# A nanobody against a LexA family protein from Lysinibacillus

How does one binding surface satisfy charged side chains, an aromatic patch and exposed backbone all at once? That was the chemical problem at this site on a LexA family protein from Lysinibacillus. Its helices mixed acids, bases and glutamines with a pair of phenylalanines, and its loops offered histidines. Any polar group a binder covered would lose water and need a new partner.

The target sequence: MNTTVKGLGDRKKQIIQFIHDFKQQHTYAPTVREIAIGVHLASTSTVQSHINGLVEKGYIELDKSKTRTIRLTEKALLMTT

The starting nanobody: EVQLVESGGGLVQPGGSLTLSCAASGFTISLYTSAWYRQAPGKKRELVAGIDRNGWTNYMDSVKGRFTISRDNAKNSVYLQMNSLRAEDTAVYYCATTLIIPRGVEQVWGQGTLVTVSS

A model of the two together, with the target as the first chain:
Amino acid sequence: MNTTVKGLGDRKKQIIQFIHDFKQQHTYAPTVREIAIGVHLASTSTVQSHINGLVEKGYIELDKSKTRTIRLTEKALLMTT
Amino acid sequence: EVQLVESGGGLVQPGGSLTLSCAASGFTISLYTSAWYRQAPGKKRELVAGIDRNGWTNYMDSVKGRFTISRDNAKNSVYLQMNSLRAEDTAVYYCATTLIIPRGVEQVWGQGTLVTVSS
């Protein structure tokens, strides 16, 4: 599989897939820390930057003042397996 | 009782190749994101390469083009093909997989396998 991706970056796709997988096994959303662990990124600030981009592009909705509020939009769900 | 077991480390000359193996038991490795890390003496453990359930990979810059992470779902194993090895690749290499569990996430780690690159 060629991992070079035009448009949405591979890390953002990996984050979307992880959020989906987590929510399949839980009734709640993952925290930013759990996402970082899940996709093997050392910095939660890096994960937050990706999430901000995903919100801007319409893949994620969340309430920044609360934890565990990440929701995948239909656009994001079309990318998951 | 989940477990990862690395193998394939050893002594190799610069420019040589090694294949590391990471065999999983107690869980299906293809359902999760796995990665290889390495730690040289006195240094922080660093991410080398990762592979997710969709087969998408990522690499640290210094190993791109030289290392290839792969997965064999039938053998429940992840591999790291290391080519064009350099002295700075000397480290203990660890396999890790992040599991999704009822309490959140848990990383499973192997015991590590030593790779020494020296003439």

All structures and binding effects here were model predictions, so experiments might show something different. Residues were numbered sequentially along each chain, without an antibody numbering scheme.

In the starting complex, the nanobody's CDR2 loop lay along a polar target helix, from Arg11 to Asp21. CDR3 covered the target's Phe18, Phe22 and Ile37 and reached its His26. CDR1, CDR3 and framework Tyr37 converged on target His40. Each mutant was built on the best design so far, the current lead, and compared with it.

## CDR2 and the polar helix

For p.Arg53Gly, the model predicted impaired binding, and the starting design stayed. Arg53 in CDR2 had rested against target Gln17 and Asp21, forming a salt bridge with the aspartate. With glycine, the nanobody could not be placed reliably. Losing both the charge and the reach of arginine was the likely cause.

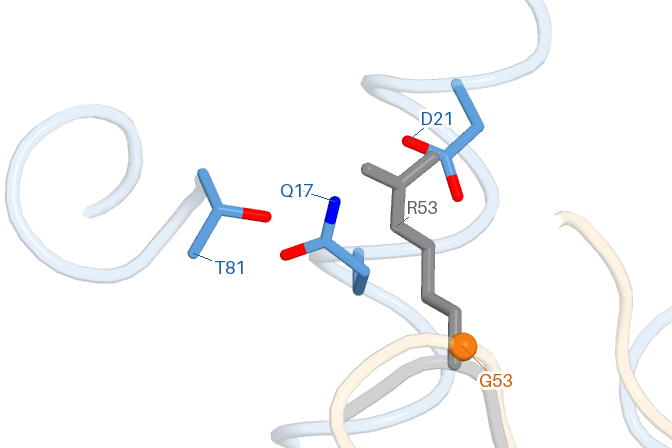
The p.Arg53Gly site with target Gln17, Asp21 and Thr81, showing the old side chain in gray, the new in orange and target residues in blue. Here and below, any dashes link polar atoms that lie close in one sampled model; the description keeps to bonds found in a majority of the models.

The replacement p.Trp56Ile appeared to improve predicted binding greatly. Tryptophan in CDR2 had leaned on target Lys13 alone, whereas isoleucine fitted against Asp10, Lys13 and Gln14 and made a backbone hydrogen bond to Gln14. The compact, branched side chain probably let the loop settle closer to the helix. This mutant became the current lead.

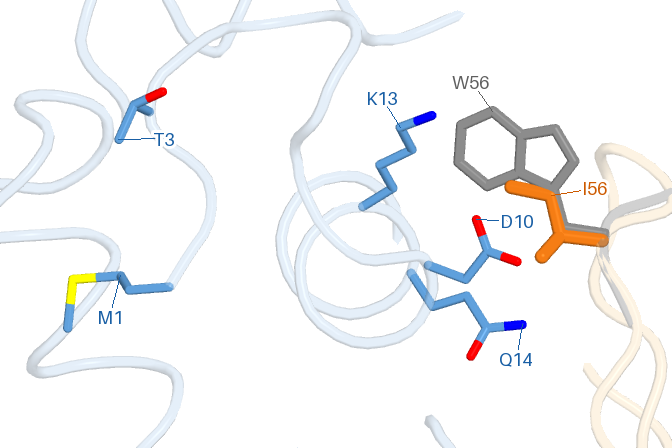
The p.Trp56Ile site with target Met1, Thr3, Asp10, Lys13 and Gln14.

When p.Asp52Glu was introduced into that lead, computed binding declined sharply. Asp52 in CDR2 had touched and hydrogen-bonded to target Gln14, but glutamate gave no dependable complex. Since the charge was unchanged, the extra methylene may have pushed the carboxylate beyond its partner.

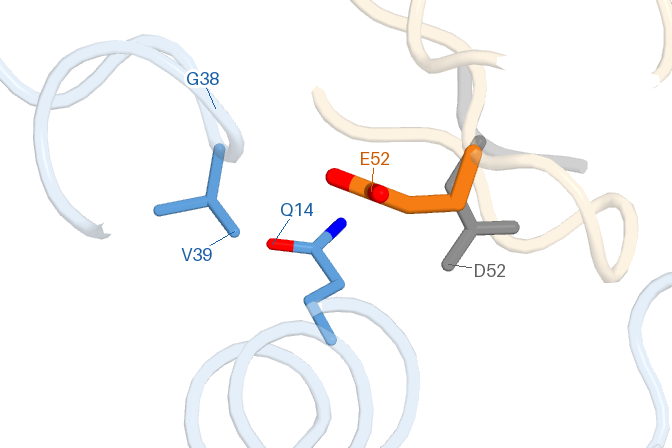
The p.Asp52Glu site with target Gln14, Gly38 and Val39.

## Around the target's histidine loops

The model returned essentially unaltered binding for p.Pro102Asn, and proline was kept. This CDR3 position hydrogen-bonded to target His26 through its backbone both before and after, which could explain why the side chain mattered little.

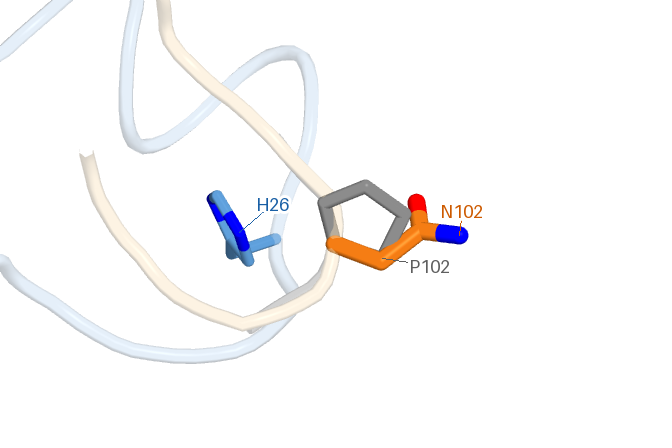
The p.Pro102Asn site with target His26.

In CDR1, p.Ala35His appeared to impair modelled binding severely. Alanine's methyl group had sat against target His40, and with histidine no convincing bound arrangement emerged. There was probably no room for another ring where the nanobody already surrounded His40.

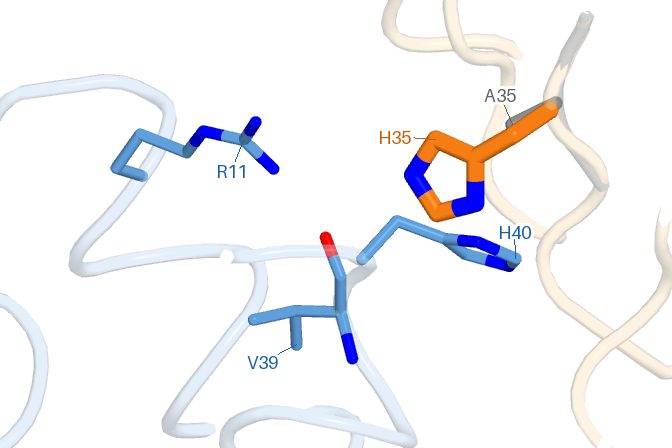
The p.Ala35His mutant laid onto the earlier pose, with target Arg11, Val39 and His40.

With p.Thr33Gln/p.Ser34Gly/p.Asp52Ala in the current lead, predicted binding fell steeply. In CDR1, Thr33 had met target His40 through packing and a backbone hydrogen bond, while Ser34 only grazed it. In CDR2, Asp52 had bonded to target Gln14. The mutant had no trustworthy placement, and the damage could not be assigned to any single replacement.

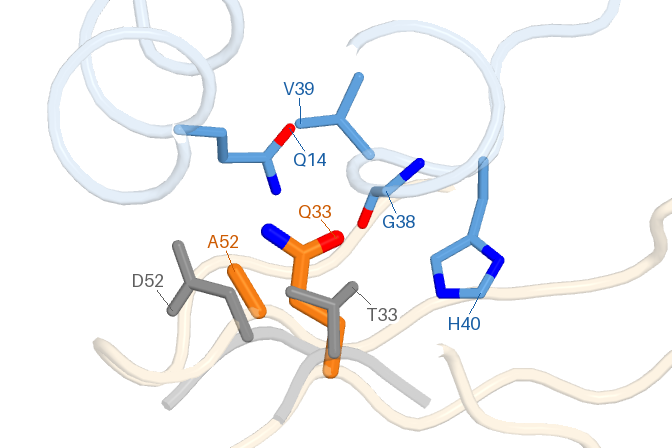
The p.Thr33Gln/p.Asp52Ala sites with target Gln14, Gly38, Val39 and His40.

The prediction for p.Asn58Tyr was weaker binding. Asparagine in CDR2 had lain against target Arg11. Tyrosine kept that contact, reached Gln14 and hydrogen-bonded to the backbone of target Val39. Those added contacts did not explain the decline, and Asn58 stayed.

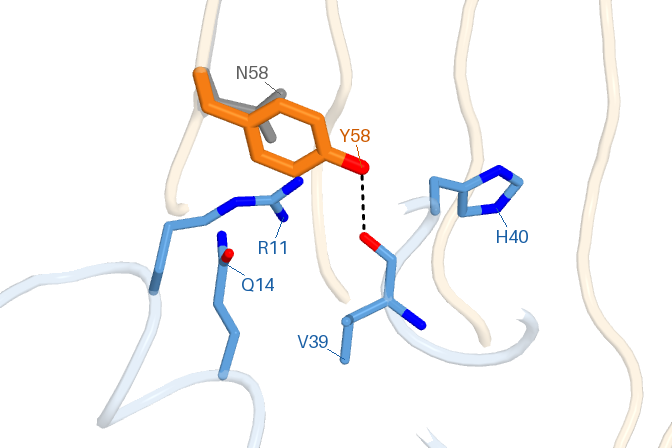
The p.Asn58Tyr site with target Arg11, Gln14, Val39 and His40.

## The face formed by CDR1 and CDR2

The combination p.Leu31Arg/p.Asp52Asn/p.Ile101Thr seemed to have little effect on computed binding and was not carried forward. Position 31 in CDR1 had no stable target contact either way. The binder's Asn52 still touched target Gln14 but lost the hydrogen bond, and Thr101 in CDR3 preserved the backbone bond to target His26. Elsewhere, the binder's Leu47 met target His40, its Asn54 met Gln17, and its Asn58 bonded to Gln14. Gains and losses may have cancelled.

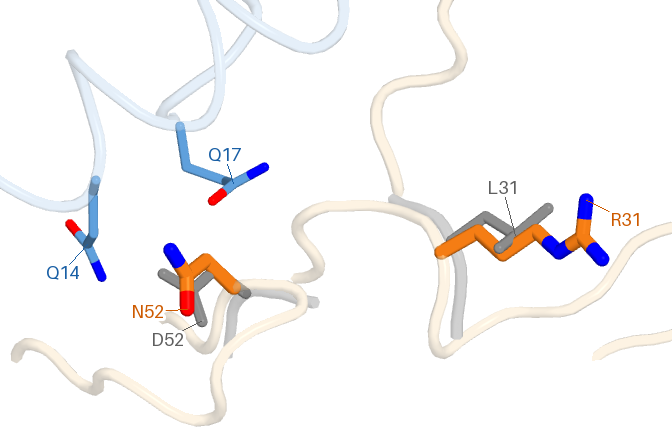
The p.Leu31Arg/p.Asp52Asn sites with target Gln14 and Gln17.

When p.Ile56Tyr entered the current lead, predicted binding declined. Tyrosine merely brushed target Asp10 and Gln14, giving up isoleucine's close fit, including Lys13 and the backbone bond to Gln14. New contacts from binder Leu47 to target His40 and binder Arg53 to target Thr81 did not compensate. As with tryptophan, an aromatic ring seemed too bulky here.

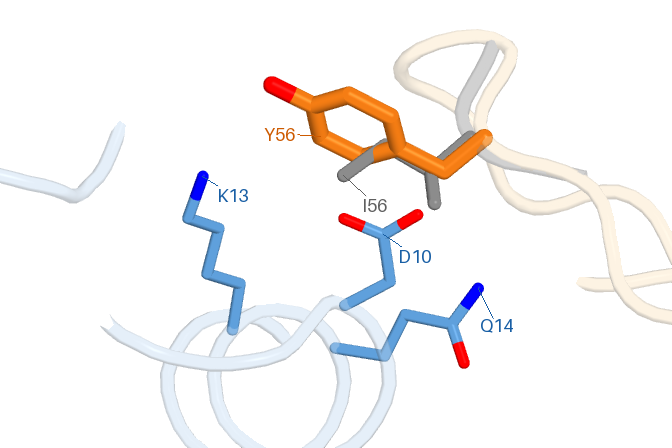
The p.Ile56Tyr site with target Asp10, Lys13 and Gln14.

For p.Arg53Gln, the model reported severely impaired binding. Arginine had lain along target Gln17 and paired with Asp21, whereas glutamine left the complex poorly defined. Both neutral replacements at this CDR2 position had now fared badly, suggesting that the salt bridge mattered, although the contacts did not reveal why glutamine cost so much.

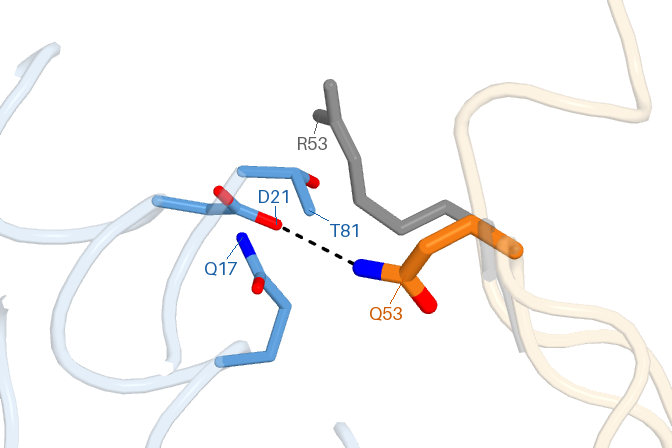
The p.Arg53Gln site with target Gln17, Asp21 and Thr81.

Back in CDR1, p.Ala35Lys appeared to weaken predicted binding drastically. Alanine's contact with target His40 gave way to an uncertain placement of the whole nanobody. Flexible lysine had thus gone the way of histidine, which again pointed to limited space, perhaps compounded by burying a charge.

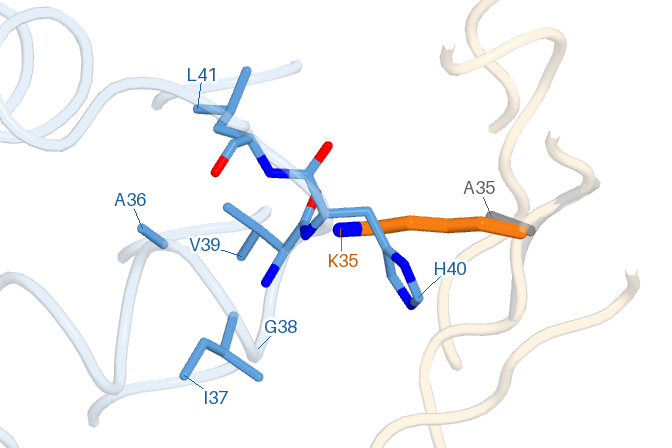
The p.Ala35Lys mutant laid onto the earlier pose, with target Ala36 through Leu41.

Once p.Thr33Ser was introduced, modelled binding improved, and this mutant became the current lead. Serine kept the CDR1 backbone hydrogen bond to target His40 but gave up threonine's packing there, while binder Arg53 gained a hydrogen bond to target Thr81. Removing a methyl group may have eased crowding beside the histidine.

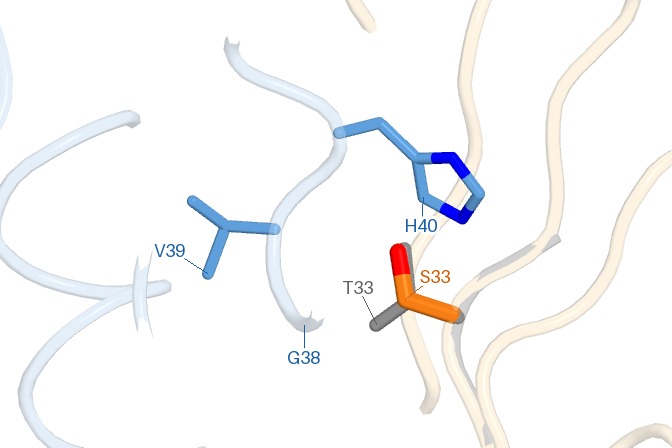
The p.Thr33Ser site with target Gly38, Val39 and His40.

The computed result for p.Ile56Asn was much weaker binding. Asparagine retained the contact and backbone bond with target Gln14 but lost Asp10 and Lys13, and binder Asp52 lost its hydrogen bond to Gln14. In exchange, binder Ser33 bonded to the backbone of target Gly38, and binder Leu47 touched His40. Compactness alone was apparently insufficient: position 56 also seemed to need a nonpolar surface against the carbon portions of the target's side chains.

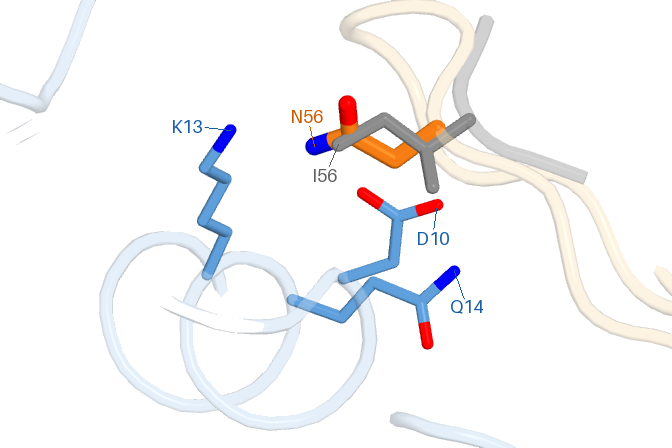
The p.Ile56Asn site with target Asp10, Lys13 and Gln14.

## CDR3 and its partners in CDR2

The replacement p.Ile101Leu appeared to impair binding in the model. Both isomers made the same backbone hydrogen bond from CDR3 to target His26, so the contacts offered no explanation. Isoleucine stayed.

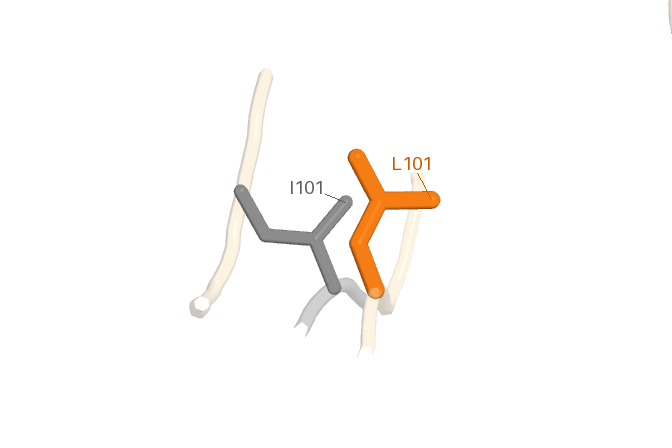
The p.Ile101Leu site, with no target residue close enough to be drawn.

When p.Asp52Asn/p.Thr98Ser/p.Arg103Gly went into the current lead, predicted binding improved, and all three were carried forward. In CDR3, Ser98 kept threonine's bond to the backbone of target Ile37 and its contact with Gly38, stopped packing against Ile37, and gained a hydrogen bond to His40. Binder Arg103 had only skimmed target His26, Tyr28 and Glu34, and glycine skimmed Glu34 alone. In CDR2, Asn52 touched target Gln14 without aspartate's hydrogen bond.

The neighbours adjusted too. Binder Asn58 bonded to target Gln14, and binder Gln107 to the Ile37 backbone. Binder Asn54 traded its hydrogen bond to target Gln17 for packing, while Arg53 kept its salt bridge but lost its packing against target Asp21 and its bond to Thr81. The rearranged polar network may have fitted better, but no single replacement could be credited.

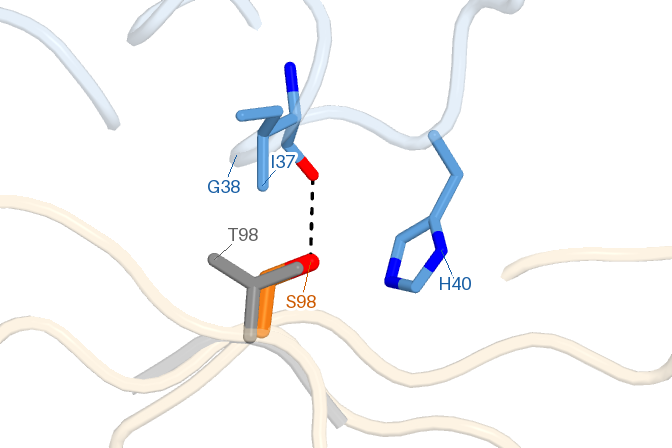
The p.Thr98Ser site with target Ile37, Gly38 and His40.

For p.Ser98Ile, the model predicted a large loss of binding. Serine had hydrogen-bonded to target His40 and the Ile37 backbone, and isoleucine yielded no reliable complex. Unlike serine or threonine, it had no hydroxyl to offer, and its bulk probably crowded target Gly38.

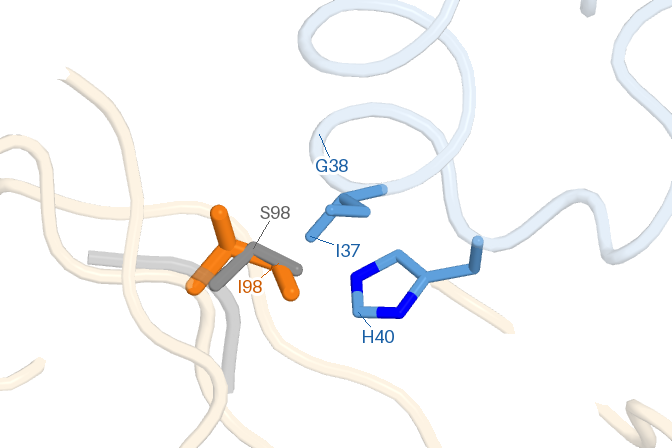
The p.Ser98Ile site with target Ile37, Gly38 and His40.

The mutant p.Asn58Tyr/p.Ile100Leu/p.Ile101Gly appeared to reduce computed binding greatly. Binder Tyr58 contacted target Arg11 and Gln14 but lacked asparagine's hydrogen bond to Gln14. In CDR3, Leu100 covered target Phe18, Asp21, Phe22 and Gln25 as isoleucine had, and Gly101 kept the backbone bond to His26. However, binder Pro102 lost its own bond to His26, and binder Val105 left Phe22. Glycine may have loosened the loop, and tyrosine had already been unfavorable alone in an earlier lead, but the contributions could not be separated.

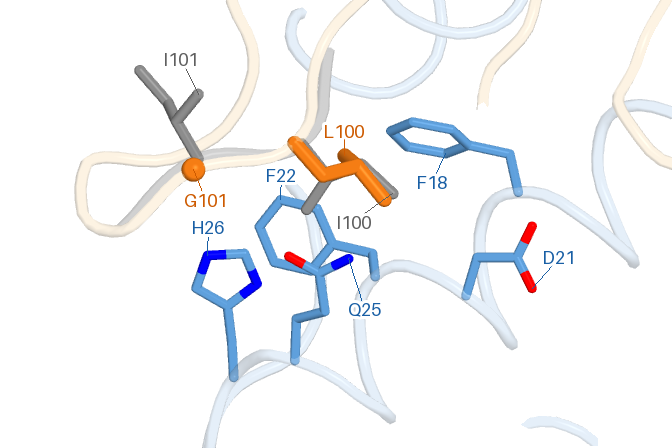
The p.Ile100Leu/p.Ile101Gly sites with target Phe18, Asp21, Phe22, Gln25 and His26.

## The whole interface

The best design carried p.Thr33Ser/p.Asp52Asn/p.Trp56Ile/p.Thr98Ser/p.Arg103Gly. It had a confidently modelled interface and was predicted to bind far better than the starting nanobody.

Its sequence: EVQLVESGGGLVQPGGSLTLSCAASGFTISLYSSAWYRQAPGKKRELVAGINRNGITNYMDSVKGRFTISRDNAKNSVYLQMNSLRAEDTAVYYCATSLIIPGGVEQVWGQGTLVTVSS

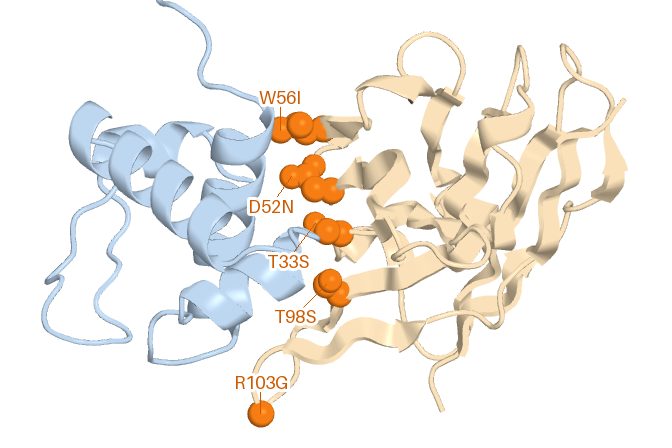
The whole final complex, with the target pale blue, the binder pale orange and side chains that differ from the start as orange spheres.

So what did this target want? Along its polar helix, the predictions favored a compact, nonpolar isoleucine at binder position 56, arginine at 53 to pair with target Asp21, a short aspartate or asparagine at 52, and asparagine at 58. Around target His40, they favored small binder residues: alanine at 35, serine at 33 and a hydroxyl-bearing side chain at 98.

The binder's Ile100 and Val105 covered the target's phenylalanines, and its Tyr37 and Gln107 bonded to His40, although none of these was varied alone. Binder positions 101 and 102 held target His26 through their backbone, with isoleucine preferred over leucine at 101.

The predictions disfavored bulk at binder positions 35 and 98, a longer acid at 52, neutral residues at 53, aromatic or polar residues at 56, and tyrosine at 58, even when it added contacts.